# Mutating a helical minibinder against a bacterial ferredoxin

The target was a bacterial ferredoxin, a small iron-sulfur electron carrier: MAYIITRLCIDCVDTACVSVCPVDCIYEYVGSNREHFPNQLYIHPDECIDCGACEPECPWQAIFEESAVPEIFKSDIALNYEIREHSGEFQVKKHEQKPKPTPEQVEANKRKWGYTG

The starting design was a 68-residue minibinder: SSKMKAIVKLTKELAKYFSRKDLKKFVKFLKELDPEDIEEVKELFKKYRPDPETLQEIIKEFVERSRS

Co-folded model of the target and the binder:
């Protein structure tokens, strides 16, 4: 089991999760297939130690324990697992301090993806 | 949370010495401890530098203590 970054992160990359990951297993995609690997972060499932520290740090609430991933986002589990087959196209993400979203921006992002949670 | 901060601090230190496989086993039980016990585990590690099996038993003893 691992933690999963869902599509709620797409174009909302904050990187607070990176700052708390004790094993640096949170990656960005740097390859050419950007239609398949959108602009979000990815947790390497074999490197994740299931500590859970990243989940509460995401201001976009985009991170879930694998078994808690909302049904509408279930395909994001497989997408995060694909990093194992594409390791040369990903690199460990560096933390970048960013302004935090407002609650209204977070809710609007959830509505964009049809998520009510 | 103060628990998660304590786990992250301890795990970053342990990552210098232990495999991810061992770290995953430790974290499973560290999540059951309060921050004060996690700090005590950290001090015991610094003092005794136990191997993975011994450290795991130490952490389990703290879990058993917290349940009683």
């Amino acid at each position: 089991m691992a933690y999963i970054i869902t599509r709620l992160c797409i174009d909302c990359v904050d990187t607070a999760c990176v700052s708390v990951c004790p094993v640096d297993c949170i990656y960005e995609y740097v390859g050419s297939n950007r239609e398949h690997f959108p602009n979000q972060l990815y947790i390497h499932p074999d490197e994740c130690i299931d500590c859970g520290a990243c989940e509460p740090e995401c201001p976009w609430q985009a991170i879930f324990e694998e078994s808690a991933v909302p049904e509408i986002f279930k395909s994001d589990i497989a997408l995060n697992y694909e990093i194992r087959e594409h390791s040369g196209e990903f690199q460990v993400k560096k933390h970048e301090q960013k302004p935090k979203p407002t609650p209204e921006q977070v809710e609007a992002n959830k509505r964009k993806w049809g998520y009510t949670g | 949370s103060s628990k998660m901060k304590a786990i992250v601090k301890l795990t970053k230190e342990l990552a210098k010495y232990f495999s991810r496989k061992d770290l995953k086993k430790f974290v499973k039980f560290l999540k059951e401890l309060d921050p004060e016990d996690i700090e005590e585990v950290k001090e015991l590690f610094k003092k005794y530098r136990p191997d993975p099996e011994t450290l795991q038993e130490i952490i389990k003893e703290f879990v058993e203590r917290s349940r009683s």

The site on the target consisted mostly of loops. One stretch ran from Ser19 to Asp24 and included Pro22 and Val23. Another ran from Asp46 to Ala53, with the hydrophobic Ile49 and Cys51 among acidic side chains, and Met1 and Pro56 lay nearby. The binder met this surface with its first two helices.

All structures and binding effects described here were computed, not measured. Each candidate was compared with the parent sequence, meaning the best design up to that point.

## M4A

M4A was expected to weaken binding. Met4, in the binder's first helix, had rested against the target's Cys51, Gly52 and Ala53, while alanine made no lasting contact. The binder's Val8 picked up the target's Val20, but that apparently did not make up for the lost reach. Met4 stayed.

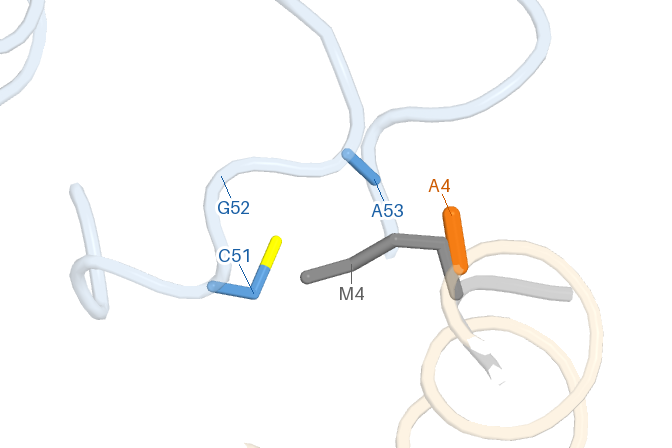
M4A beside the target's Cys51, Gly52 and Ala53, with the old side chain in gray, the new one in orange and target residues in blue. In every panel, a dashed line is a polar contact in that particular model; the description keeps to bonds found in a majority of the models.

## L23W+V27S

The L23W+V27S variant was predicted to bind far worse and was dropped. In the parent's second helix, Leu23 touched the target's Ile49 and Val27 touched its Cys51. The candidate had no reliable binding pose, so its contacts could not be read. Crowding by tryptophan, the loss of a nonpolar surface to serine, or both could have been responsible.

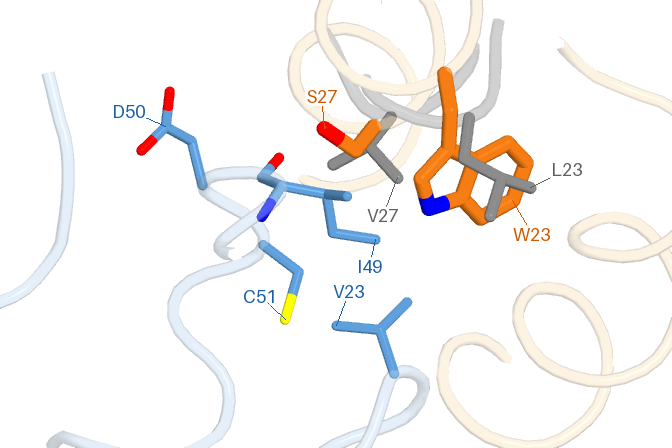
L23W+V27S laid onto the earlier design's pose, near the target's Val23, Ile49, Asp50 and Cys51.

## L23V

The L23V variant was projected to lose much of its affinity. This mutation alone left the binder without a dependable placement on the target. Valine is hydrophobic like leucine, but it is shorter and less comfortable in a helix, so it may have failed to support the contact with the target's Ile49. Leu23 was retained.

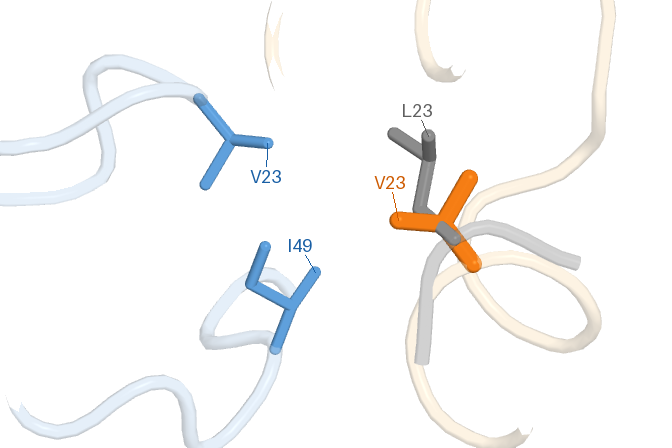
L23V with the target's Val23 and Ile49.

## K9A+R20F

With K9A+R20F, binding was likely to be better. Binder position 9 had no stable target contact as either lysine or alanine. In the second helix, Arg20 had hydrogen-bonded to the backbone of the target's Val23 and Glu47, whereas Phe20 lay against both residues without those bonds. The binder's Thr11 and Val27 also gained contact with the target's Ile49.

Closer nonpolar packing is a plausible explanation, although alanine's preference for helices may have contributed. Both mutations entered the parent sequence.

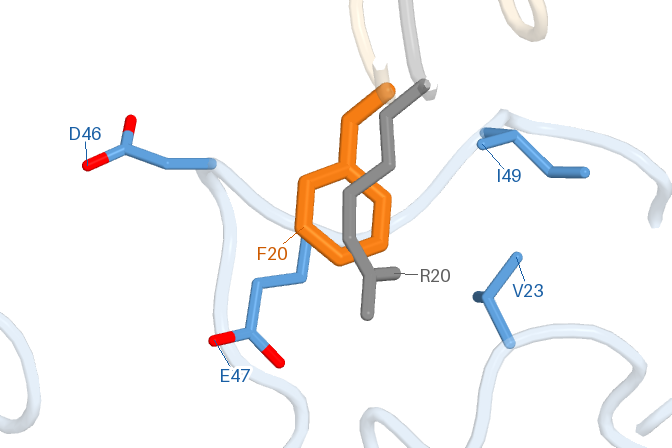
R20F among the target's Val23, Asp46, Glu47 and Ile49.

## K24N

K24N, as modeled, appeared to impair binding. Lys24 in the binder's second helix had touched the target's Ile49 and Asp50, formed a salt bridge with Asp50 and hydrogen-bonded to the Met1 backbone. Asparagine reached only Ile49, bonding to its backbone, and the binder's Met4 slipped off the target's Gly52. A long, positive side chain seemed better suited to this acidic edge, and Lys24 remained.

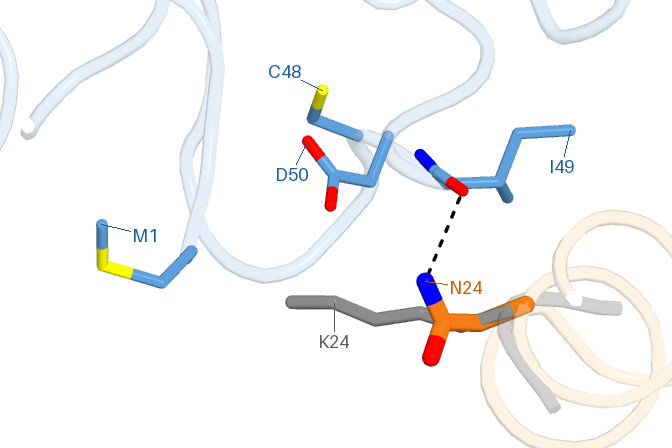
K24N near the target's Met1, Cys48, Ile49 and Asp50.

## L23Q+V27I

According to the model, L23Q+V27I probably lowered affinity. Binder Gln23 still touched the target's Ile49, and Ile27 met Ile49 and Cys51 just as valine had. The contacts therefore did not explain the decline. A polar amide beside Ile49 or extra bulk at position 27 might have been costly, and neither mutation was kept.

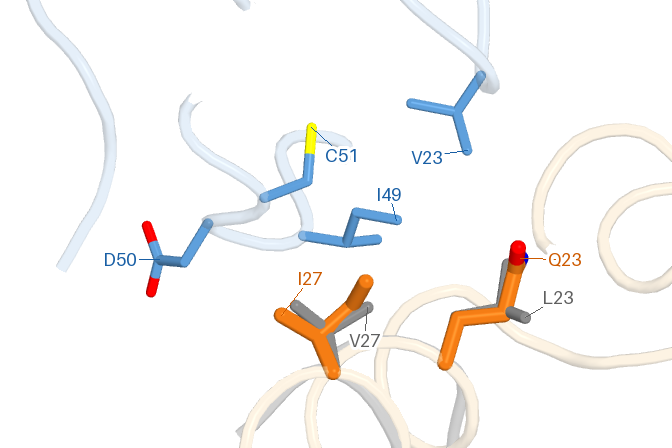
L23Q+V27I facing the target's Val23, Ile49, Asp50 and Cys51.

## F20I+L44I

F20I+L44I was expected to weaken binding severely. Binder Ile20 kept phenylalanine's contacts with the target's Val23 and Glu47 and added Ile49, while position 44, in the third helix, stayed clear of the target. The binder's Lys24 lost Met1 and its packing against Asp50, bonding instead to the Cys48 backbone, and Met4 lost Cys51.

These shifts suggested a less favorable seating on the target, though either mutation could have caused it. The parent sequence stood.

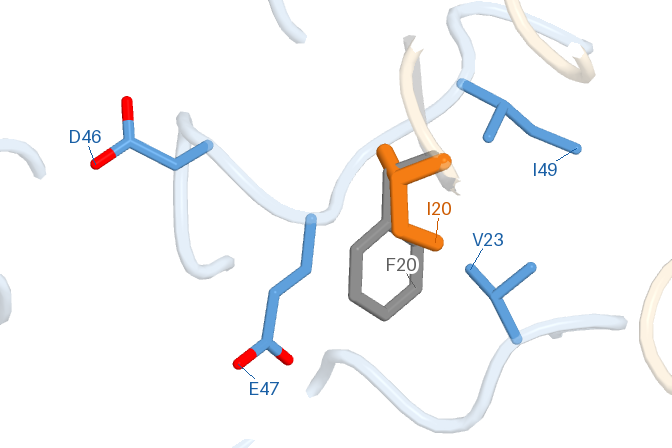
F20I with the target's Val23, Asp46, Glu47 and Ile49.

## K12R

The K12R variant was a keeper, predicted to bind better. Lys12, in the binder's first helix, had leaned on the target's Pro22. Arginine preserved that contact and added a hydrogen bond to the Ser19 backbone. Its broad, polar tip may have suited this spot beside the target's backbone, though the bond itself was not necessarily the source of the gain. Arg12 was carried forward.

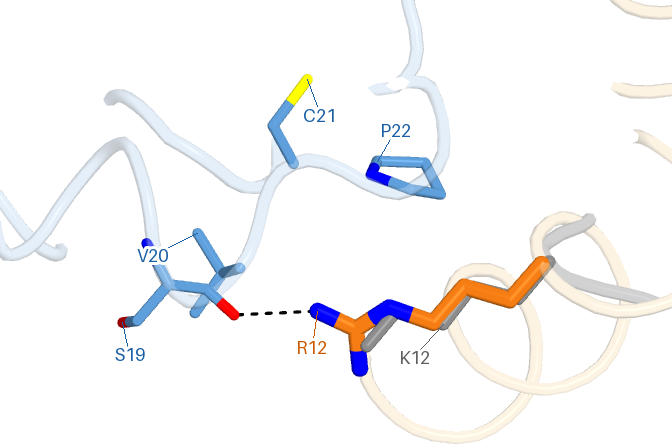
K12R beside the target's Ser19, Val20, Cys21 and Pro22.

## R12L

The R12L variant was forecast to suffer a large loss of affinity. Binder Leu12 still touched the target's Pro22, but the hydrogen bond to Ser19 disappeared. Lysine had also lacked that bond, so the wider problem may have been a wholly nonpolar side chain in a polar spot. Arg12 stayed.

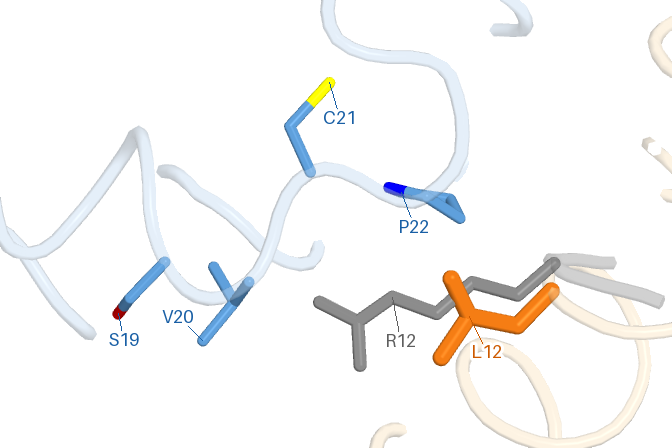
R12L next to the target's Ser19, Val20, Cys21 and Pro22.

## F20W

With F20W, binding was likely to be poorer. Binder Trp20 touched the target's Val23 and Glu47 as before and extended to Ile49, while Lys24 showed its intermittent salt bridge with the target's Asp50. The added contacts offered no explanation for a decline, although the larger ring may have fitted less comfortably. Phe20 was retained.

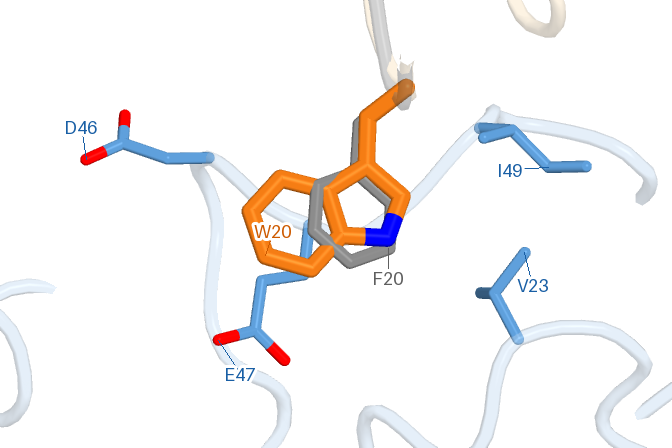
F20W among the target's Val23, Asp46, Glu47 and Ile49.

## V27L

In the modeled complex, V27L appeared to impair binding. Leucine met the same target residues as valine, Ile49 and Cys51. Elsewhere, the binder's Arg12 bonded to the Cys21 backbone and Lys24 paired with Asp50, but Met4 lost Gly52. The longer side chain may have nudged the helices out of position, and the parent sequence kept Val27.

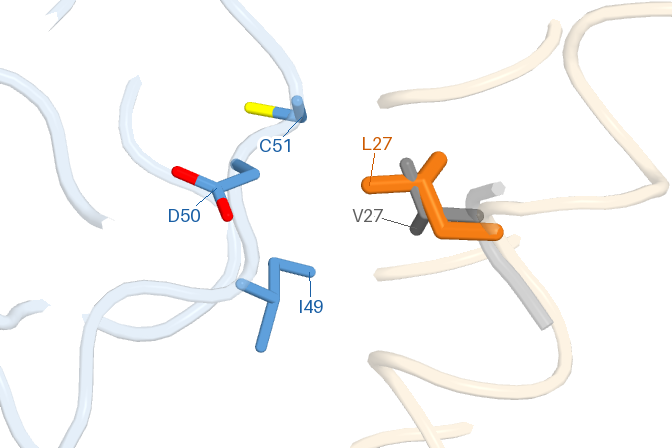
V27L against the target's Ile49, Asp50 and Cys51.

## V8L

Per the model, V8L probably did little to alter affinity. Val8, in the binder's first helix, had only grazed the target's Val20, Pro22 and Ala53. Leucine settled against Pro22 and Ala53, but the neighboring Met4 lost the target's Cys51 and Gly52. The gain and loss may have canceled, and the mutation was not adopted.

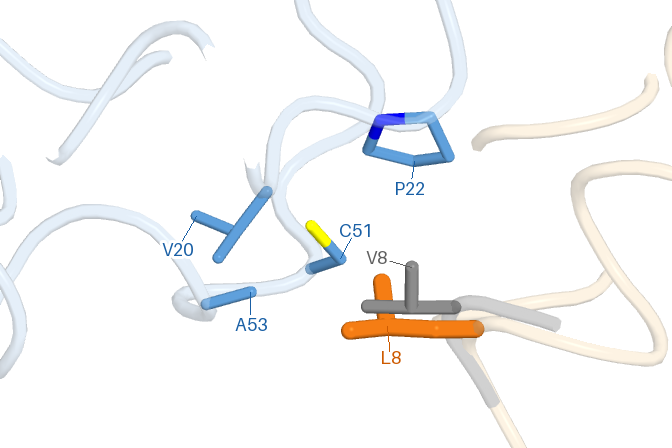
V8L near the target's Val20, Pro22, Cys51 and Ala53.

## R12F+F20M

R12F+F20M was expected to weaken binding drastically. The pair replaced the binder's polar residue beside the target's Ser19 and Pro22, along with the ring resting on Val23 and Glu47. No trustworthy pose emerged. The result echoed that of nonpolar leucine at position 12, but methionine could have shared the blame, and both mutations were discarded.

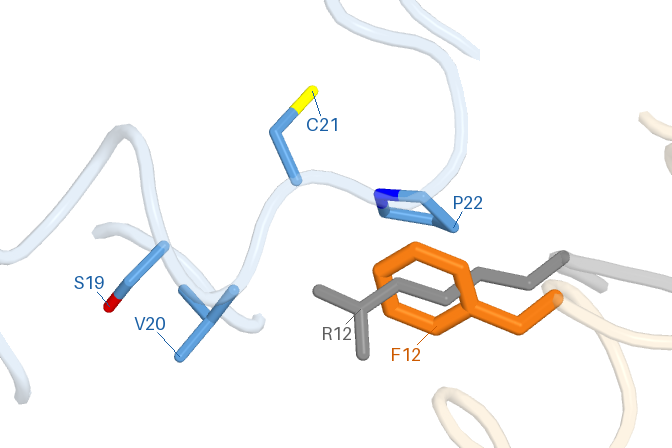
R12F with the target's Ser19, Val20, Cys21 and Pro22.

## M4H+A15R

The M4H+A15R variant was predicted to bind better and became the parent sequence. Binder His4 kept the target's Gly52 and Ala53 and exchanged Cys51 for Pro56. Farther along the first helix, Ala15 had scarcely reached the target's Pro22 and Val23. Arg15 lay against Val23, hydrogen-bonded to the Pro22 backbone and formed a salt bridge with Asp24. The binder's Val8 also closed in on Pro22.

Reaching an unused acidic residue is an attractive explanation, but neither mutation was tried alone.

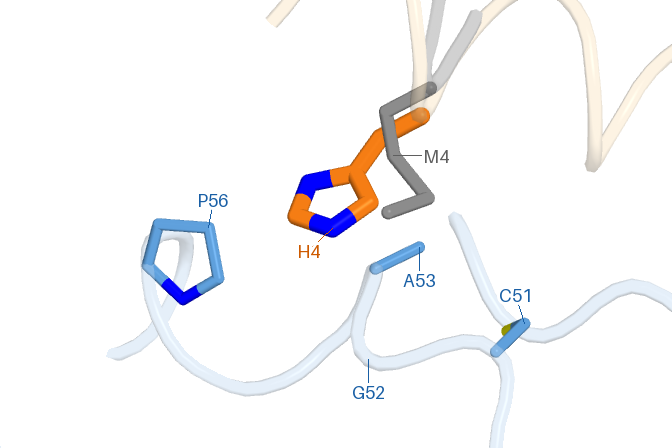
M4H beside the target's Cys51, Gly52, Ala53 and Pro56.

## F29Y

The F29Y variant was projected to keep roughly the parent's affinity. Position 29, in the binder's second helix, made no sustained target contact with either ring, so the added hydroxyl presumably had little to act on. Phe29 remained.

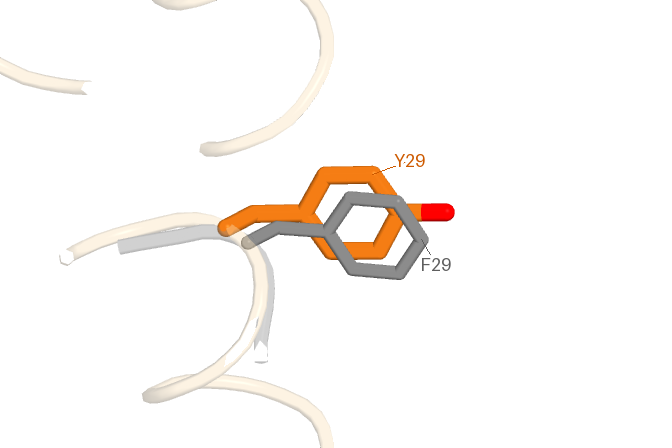
F29Y, with no target residue close enough to be drawn.

## D22E

With D22E, binding was likely to be better. Neither aspartate nor glutamate at this binder position held a contact with the target, so the interface did not explain the gain. Glutamate generally favors helices more than aspartate does and may have steadied the second helix. Glu22 joined the parent sequence.

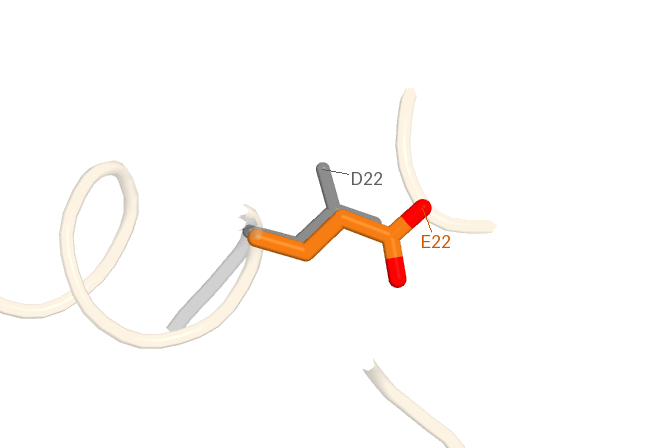
D22E, with no target residue near enough to be shown.

## F20W+L23A

F20W+L23A, as modeled, appeared to impair binding greatly. Binder Trp20 added the target's Asp46 to its contacts with Val23 and Glu47, but Ala23 no longer reached Ile49. The binder's Arg15 lost its salt bridge to Asp24, Lys24 moved its backbone bond from Met1 to Asp46, and Lys31 gained a salt bridge with Asp50.

The larger ring evidently did not compensate for the smaller neighbor, consistent with the earlier results for F20W and L23V. The parent sequence was unchanged.

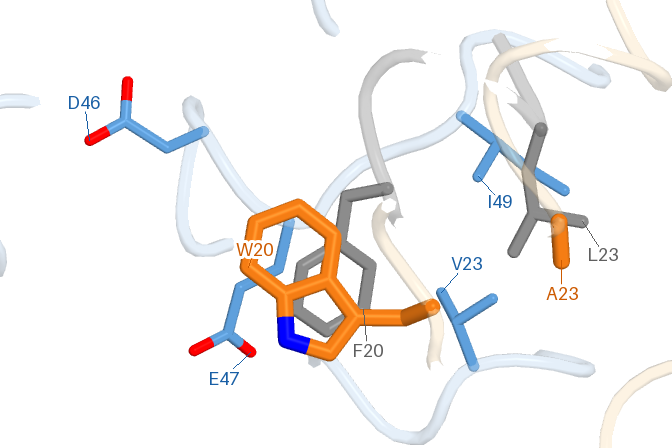
F20W+L23A facing the target's Val23, Asp46, Glu47 and Ile49.

## R12H

According to the model, R12H probably left affinity about where it was. Binder His12 stayed against the target's Pro22 but made no hydrogen bond to Ser19, suggesting that the bond was dispensable in this parent. Histidine and arginine both carry flat, polar groups, which may have mattered more. With no clear gain, Arg12 stayed.

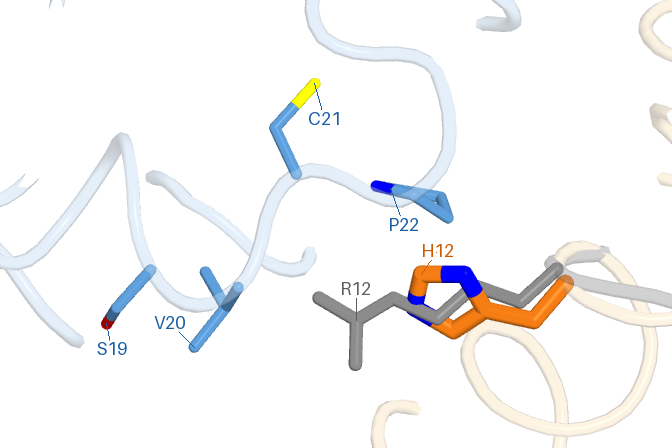
R12H beside the target's Ser19, Val20, Cys21 and Pro22.

## The final design and what the target wants

The best design overall carried M4H+K9A+K12R+A15R+R20F+D22E: SSKHKAIVALTRELRKYFSFKELKKFVKFLKELDPEDIEEVKELFKKYRPDPETLQEIIKEFVERSRS

It was predicted to bind far better than the starting design, with a confidently modeled interface.

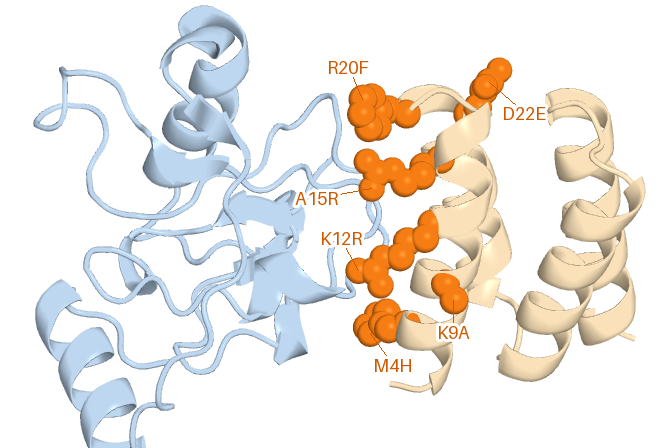
The final complex, with the target in pale blue, the binder in pale orange and the side chains that differ from the start as orange spheres.

The predictions favor a closely fitted nonpolar center over the target's Val23, Ile49 and Cys51. On the binder, that means phenylalanine at position 20, leucine at 23 and valine at 27, with Thr11 bridging the target's Pro22 and Ile49. Shortening Leu23 or enlarging Phe20 or Val27 is best avoided, even when the larger residue adds contacts.

Around that center, the predictions favor long or polar side chains. Binder position 12 suits arginine or histidine against the target's Pro22, and purely hydrophobic residues there should be avoided. Position 24 prefers lysine to the shorter, neutral asparagine, while Lys31 reaches the target's Asp50 backbone. Arg15 facing the target's Asp24 and His4 over Gly52, Ala53 and Pro56 are supported as a pair, and position 4 appears to need more reach than alanine offers. Away from the target, the predictions favor glutamate over aspartate at binder position 22, possibly because it supports the helix that presents the nonpolar center.